How does a binder grip a surface where greasy side chains lie right beside charged ones? This site on a Radical SAM protein from Bacillales mixes leucine, isoleucine and tryptophan with aspartates, which need hydrogen-bond partners when water is pushed aside.

Target sequence: MNHSCFVYDERLDIHVPLLERPFEEYALEERLSMIEVWEDIRGRIPSKVMVLERAIERMLREMNEESDFERSCRINGEIAELASRINDLHIWYRTTQDESSVKGHM

Starting nanobody: EVQLVESGGGLVQPGGSLTLSCAASGFTGPIYLMAWYRQAPGKKRELVAYIYSNGNAAYMKSVKGRFTISRDNAKNSVYLQMNSLRAEDTAVYYCAASELFLAFDYWGQGTLVTVSS

Predicted structure:
Amino acid sequence: MNHSCFVYDERLDIHVPLLERPFEEYALEERLSMIEVWEDIRGRIPSKVMVLERAIERMLREMNEESDFERSCRINGEIAELASRINDLHIWYRTTQDESSVKGHM
Amino acid sequence: EVQLVESGGGLVQPGGSLTLSCAASGFTGPIYLMAWYRQAPGKKRELVAYIYSNGNAAYMKSVKGRFTISRDNAKNSVYLQMNSLRAEDTAVYYCAASELFLAFDYWGQGTLVTVSS
């Protein structure tokens, strides 16, 4: 079983599939293994998103209570970074091995 | 017609630096992921670094801290700044792009980097 196509993304704290060939070109056993691994990883994404959302909510409260403009701007920058992680996690969550094409049926 | 064209390869001494460029053309939609791969003689092609459309980058352990990937979305270009080069970095470097997640459907022709004293 070849799992070398899963690469740890440190920023998102998940392994992501980076395929060098279209999914359909892999052998059946490889495809089934990749689906199993990816579905397990994907299933943990909602919890990761919830943690980030709670952090953003906390930081929004801190920003709204902050009287120092420069500190408020730094907090806003940190929120934007977390939001970018959530965005990429949502994109990965919608990605399945069976729907790697542009014509995804969402 | 979609094309990826690498440039910037060459001969460099150990400890030296080199910047690779890759220009993408012919895409009808946004390019979500761009990546650099490399293939040393007699070895399998391996991922070096990749970058999301928002500019966030990821690196394989062997190059982290020495290489920097960046992209210019207006030019549909991706760059690889290679510093502190070592002999083991000698390879043909390939640019790859994905409009879709999961698979890199488009590849460049490769540019040779040789690190030798």

The structures and binding effects here all come from prediction, so treat them as plausible estimates rather than measurements. Residues are numbered sequentially along each chain, not by an antibody scheme. Each variant changes the nanobody, and is built on and compared with the best design so far.

## Variant 1: positions 52 and 102

What does Tyr52→Val + Leu102→Thr do in the binding loops CDR2 and CDR3?

Result: The modelled interaction gets much weaker. Tyr52 originally hydrogen-bonds to target Asp9 and Trp92, while Leu102 rests against target Pro17, Thr95 and Gln97. The smaller replacements probably cannot do these jobs, though the variant cannot be placed reliably.

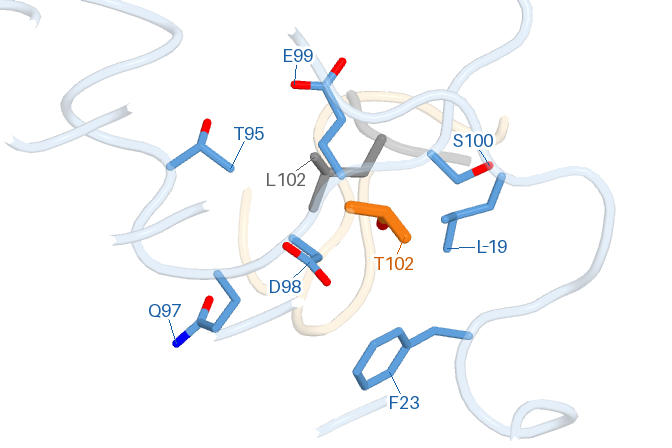
Leu102→Thr near target Leu19, Thr95 and Gln97, with the old side chain gray, the new one orange and target residues blue. Here and below, any dashes link polar atoms that lie close in one sampled model; some don't hold up in repeat predictions, and the text doesn't count them.

## Variant 2: positions 101 and 103

How does CDR3 respond to Phe101→Gly + Ala103→Leu?

Result: The pair is predicted to be beneficial, and both changes are kept. Glycine gives up most contact with target Ile91 and Thr95, but Leu103 settles against target Pro17, Leu19, Thr95 and Gln97, whereas alanine only grazes the surface. This packing may outweigh the loss of framework salt bridges to target Glu10 and Glu20.

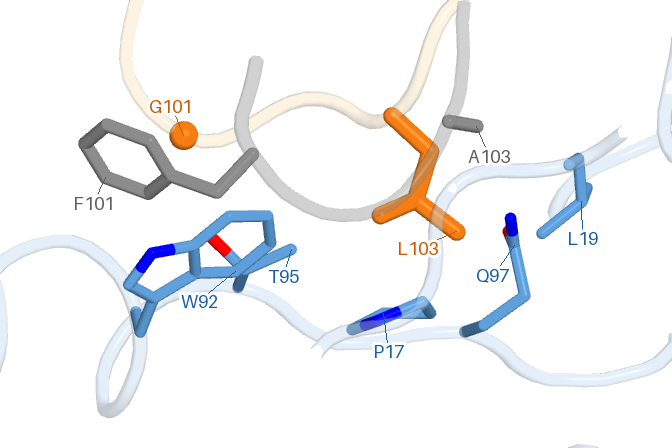
Phe101→Gly + Ala103→Leu near target Pro17, Leu19 and Thr95, with the old binder overlaid on the new pose.

## Variant 3: positions 30 and 100

What follows from Pro30→Ser + Leu100→Met, in CDR1 and CDR3?

Result: The modelled interaction gets stronger, and both changes carry forward. Position 30 still has no stable target contact, and methionine, like leucine, meets target Ile91. Binder Tyr52 gains contact with target Leu12, but the cause of the improvement is unclear.

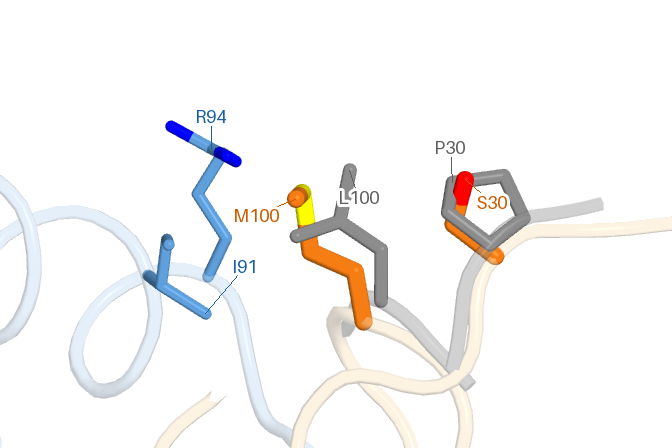
Pro30→Ser + Leu100→Met, with target Ile91 and Arg94.

## Variant 4: positions 32 and 102

How does Tyr32→Gln + Leu102→Thr fare?

Result: It is expected to hurt. In CDR1, glutamine keeps tyrosine's contact with target Ile91 but loses its hydrogen bond to Asp88. That is the likelier cost, since position 102 only brushes target Thr95 either way.

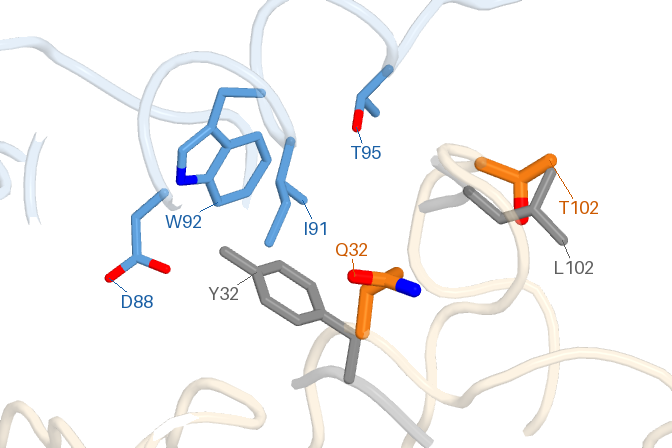
Tyr32→Gln + Leu102→Thr, with target Asp88, Ile91 and Thr95.

## Variant 5: positions 32 and 103

What happens when Tyr32→Arg + Leu103→Lys adds positive charge?

Result: The calculation strongly disfavors it and finds no dependable pose. Tyrosine's bond to target Asp88 is removed, and lysine probably suits the nonpolar target Pro17 and Leu19 less well than leucine does.

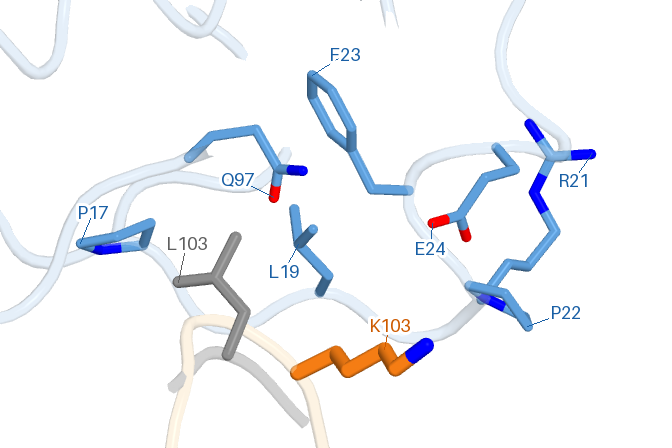
Leu103→Lys, with target Pro17, Leu19 and Gln97.

## Variant 6: positions 98 and 101

What comes of enlarging CDR3 side chains with Ser98→Ile + Gly101→Tyr?

Result: The pair is predicted to be neutral and is not kept. Ile98 newly skims the target, while Tyr101 lies against target Ile91 and hydrogen-bonds to Arg94 and the Thr96 backbone. Binder Leu103 loses its packing with target Leu19 and Gln97, perhaps cancelling those gains.

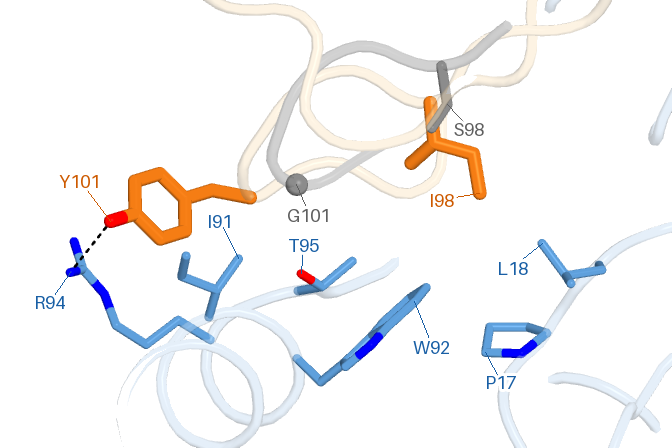
Ser98→Ile + Gly101→Tyr, with target Ile91, Trp92 and Arg94.

## Variant 7: positions 100 and 101

What about Met100→Trp + Gly101→Leu in the same loop?

Result: Predicted binding gets much weaker. Methionine's contact with target Ile91 disappears, and neither larger side chain engages the target steadily. Binder Leu103 also leaves target Pro17, suggesting that the loop sits differently.

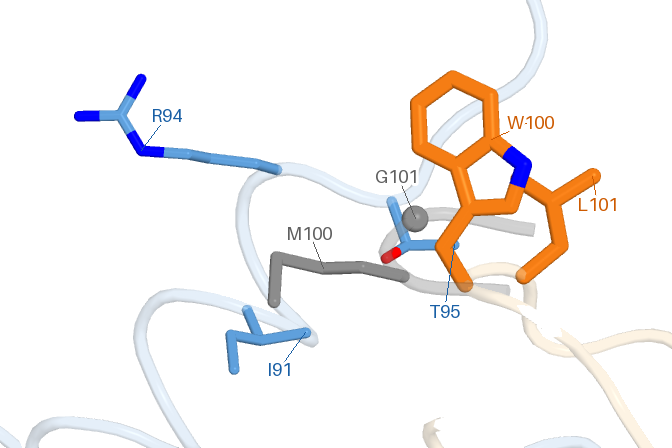
Met100→Trp + Gly101→Leu, with target Ile91, Arg94 and Thr95.

## Variant 8: positions 32 and 101

Where does Tyr32→Phe + Gly101→Ile lead?

Result: The calculation disfavors it. Phenylalanine touches target Ile91 and Trp92 but lacks the hydroxyl that bonds to Asp88, a plausible cost. Ile101, like glycine, makes only glancing contact.

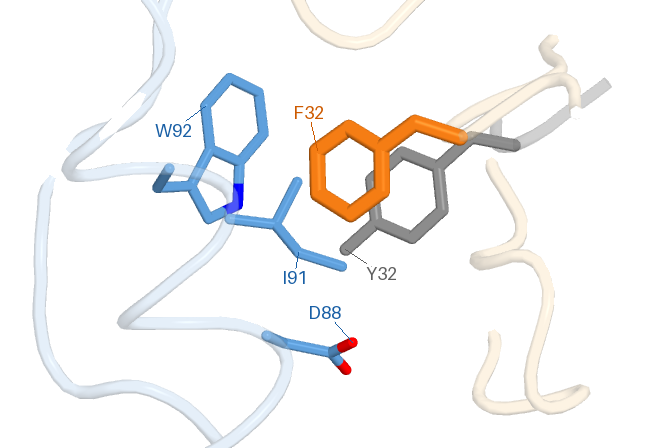
Tyr32→Phe, with target Asp88, Ile91 and Trp92.

## Variant 9: positions 50 and 56

How does CDR2 take Tyr50→Arg + Asn56→Glu?

Result: The pair is predicted to be strongly deleterious. Tyr50 bonds to target Asp9 and Asn56 rests on target Arg11, so the new charges look complementary. Yet no reliable pose emerges, possibly because arginine cannot reproduce tyrosine's fit against both Asp9 and target Leu18.

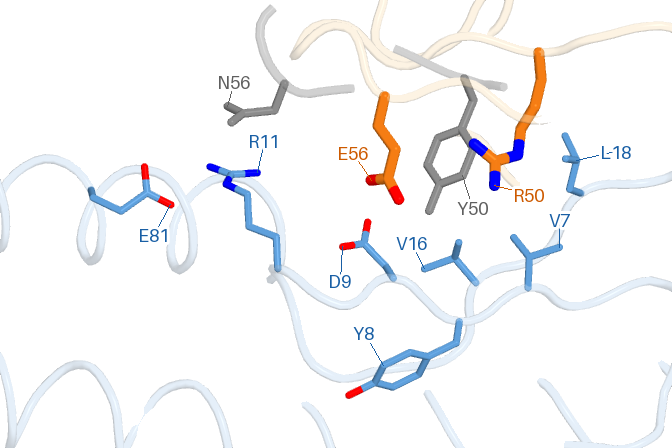
Tyr50→Arg + Asn56→Glu, with target Asp9, Arg11 and Leu18.

## Variant 10: positions 100 and 103

What is the effect of Met100→Tyr + Leu103→Ser?

Result: The modelled interaction weakens sharply. Position 100 loses target Ile91, and small, polar Ser103 keeps target Leu19 but not Pro17 or Gln97. The nanobody shifts and sheds framework contacts, suggesting that these CDR3 side chains help anchor it.

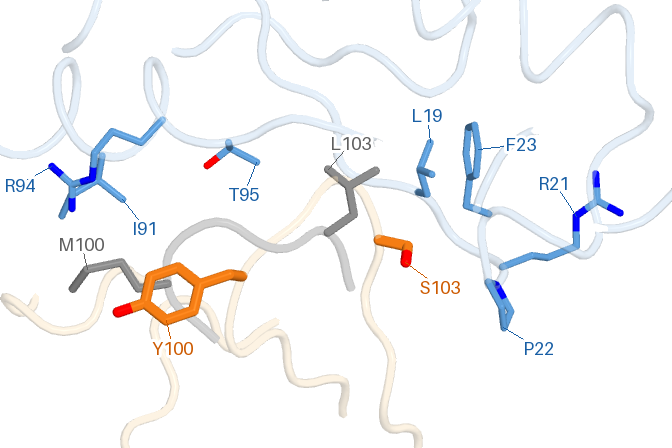
Met100→Tyr + Leu103→Ser, with target Leu19 and Ile91.

## Variant 11: positions 50 and 101

How does Tyr50→Ile + Gly101→Ala compare?

Result: It is expected to hurt considerably, and the pose becomes uncertain. Isoleucine cannot supply tyrosine's hydrogen bond to target Asp9, though replacing the flexible, lightly contacting glycine may also matter.

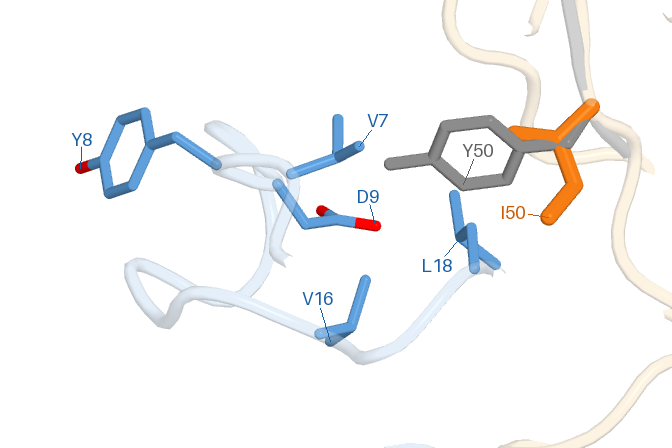
Tyr50→Ile near target Asp9 and Leu18, with the variant overlaid on the earlier pose.

## Variant 12: positions 32 and 103

What does Tyr32→His + Leu103→Val do?

Result: It is strongly disfavored by the calculation. Histidine retains target Ile91 but misses Asp88. Valine keeps target Pro17 and trades Leu19 and Gln97 for Leu18 and Trp92. Both shorter side chains may lack the necessary reach.

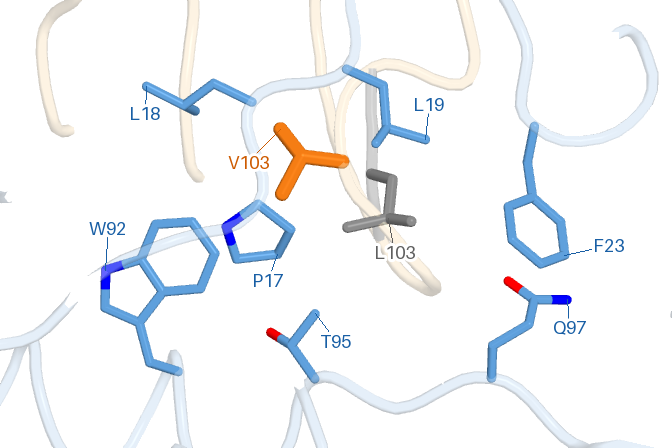
Leu103→Val, with target Pro17, Leu18, Leu19 and Trp92.

## Variant 13: positions 32 and 52

What happens with Tyr32→Val + Tyr52→Gln?

Result: Predicted binding falls steeply, with no trustworthy pose. The original tyrosines hydrogen-bond to target Asp88, Asp9 and Trp92 while covering nonpolar surface, a combination the replacements probably cannot match.

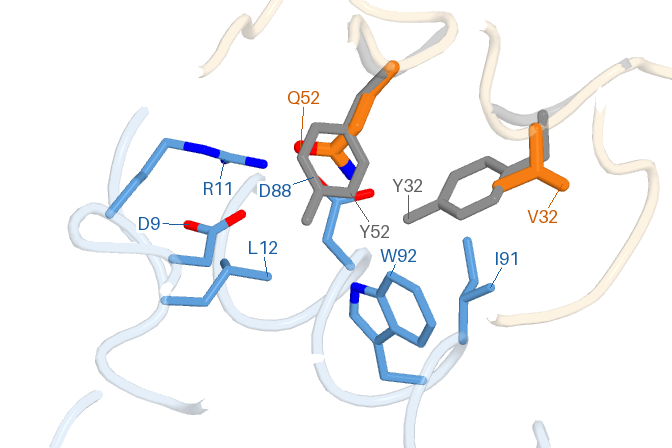
Tyr32→Val + Tyr52→Gln near target Asp9, Asp88 and Trp92, with the variant overlaid on the earlier pose.

## Variant 14: positions 56 and 99

How does Asn56→Phe + Glu99→Gln play out across CDR2 and CDR3?

Result: The modelled interaction gets much weaker. Local contacts do not explain it: position 56 still meets target Arg11, and position 99 still has no steady partner. Binder Leu103 loses target Pro17 and Gln97, so the effect may be indirect.

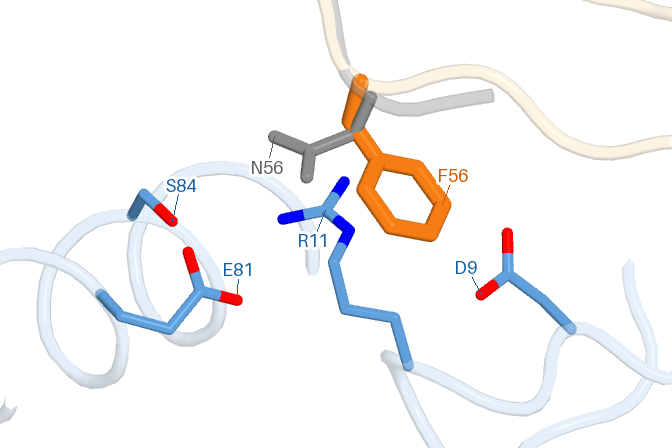
Asn56→Phe, with target Asp9, Arg11 and Glu81.

## Variant 15: positions 32 and 50

What if Tyr32→Phe + Tyr50→Phe removes two hydroxyls?

Result: This is predicted to be strongly deleterious. The rings still lie against target Ile91 and Leu18, but their hydrogen bonds to Asp88 and Asp9 vanish. Covering these carboxylates without donating to them is probably costly.

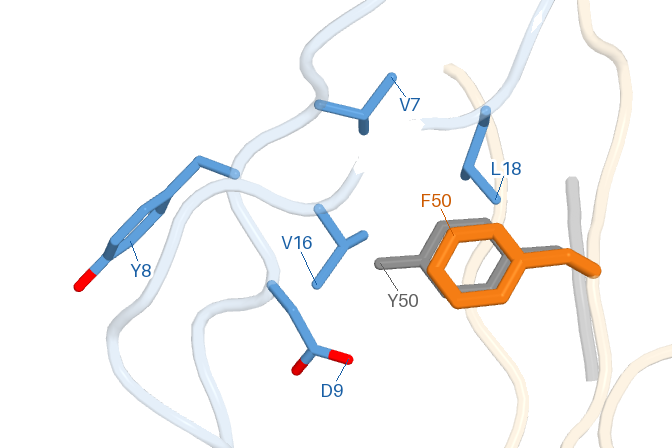
Tyr50→Phe, with target Asp9 and Leu18.

## Variant 16: positions 33 and 104

What comes of Leu33→Phe + Phe104→Val, in CDR1 and CDR3?

Result: The pair is expected to hurt badly, and no convincing pose is found. Leu33 normally contacts target Trp92, and Phe104 target Leu18. Enlarging one may crowd the interface, while shrinking the other may leave a gap.

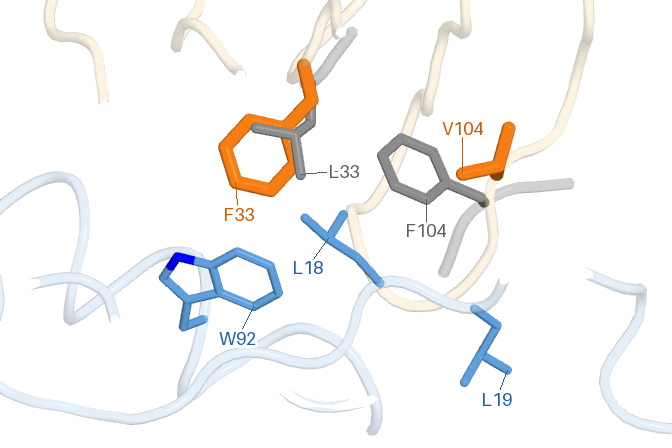
Leu33→Phe + Phe104→Val, with target Leu18, Leu19 and Trp92.

## Variant 17: positions 100 and 103

How does the swap Met100→Leu + Leu103→Met fare?

Result: Predicted binding is about unchanged, and the best design so far stays. Position 100 keeps target Ile91, and position 103 keeps target Pro17, Leu19 and Gln97, as might be expected of similarly sized nonpolar side chains.

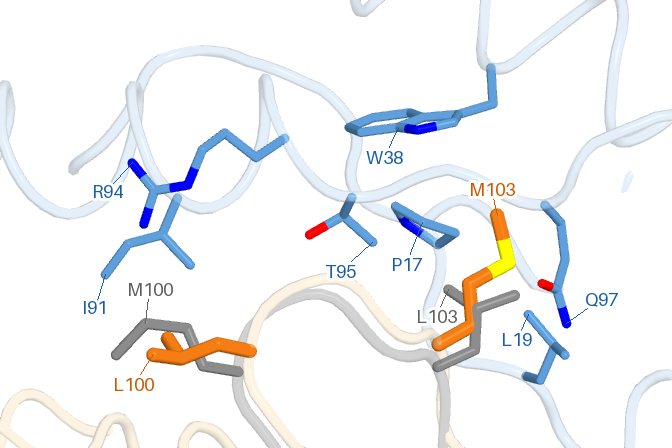
Met100→Leu + Leu103→Met, with target Pro17, Leu19, Ile91 and Gln97.

## Variant 18: positions 100 and 101

What does the more polar Met100→Thr + Gly101→Gln do?

Result: The calculation strongly disfavors it. Threonine loses methionine's contact with target Ile91, probably because it is too short, and Gln101 merely grazes target Thr95.

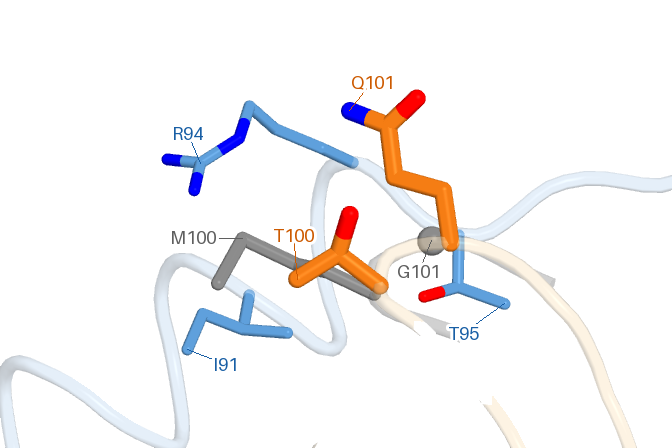
Met100→Thr + Gly101→Gln, with target Ile91, Arg94 and Thr95.

## What this target wants

The best design overall is variant 3, carrying Pro30→Ser + Leu100→Met + Phe101→Gly + Ala103→Leu. Its modelled interaction is much stronger than the starting nanobody's, and its interface is predicted with confidence.

Final sequence: EVQLVESGGGLVQPGGSLTLSCAASGFTGSIYLMAWYRQAPGKKRELVAYIYSNGNAAYMKSVKGRFTISRDNAKNSVYLQMNSLRAEDTAVYYCAASEMGLLFDYWGQGTLVTVSS

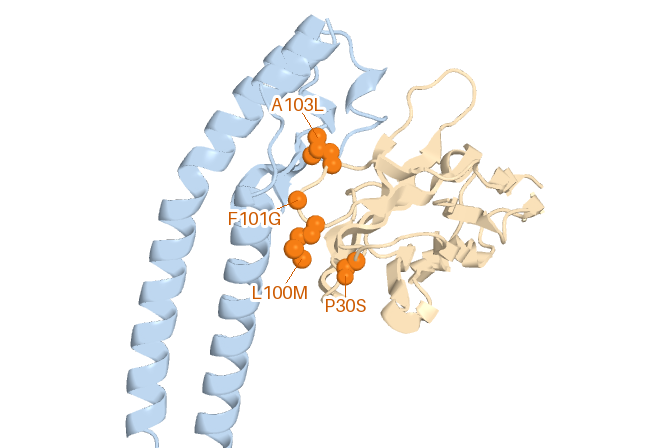
The final complex, with the target pale blue, the binder pale orange and side chains that differ from the start as orange spheres.

The predictions favor tyrosines at binder positions 32, 50 and 52, where rings cover nonpolar surface and hydroxyls bond to target Asp88 or Asp9. In CDR3 they favor leucine or methionine at 100, against target Ile91, and at 103, against target Pro17 and Leu19. Binder Leu33 and Phe104 add packing on target Trp92 and Leu18, while framework Tyr37 bonds to the target backbone. Glycine suits position 101, though tyrosine is tolerated alongside Ile98.

Because the changes come in pairs, these individual roles are inferred. Still, the predictions argue against removing the tyrosine hydroxyls, replacing packing residues with charged ones, putting aromatic or short side chains at 100, or shrinking 103.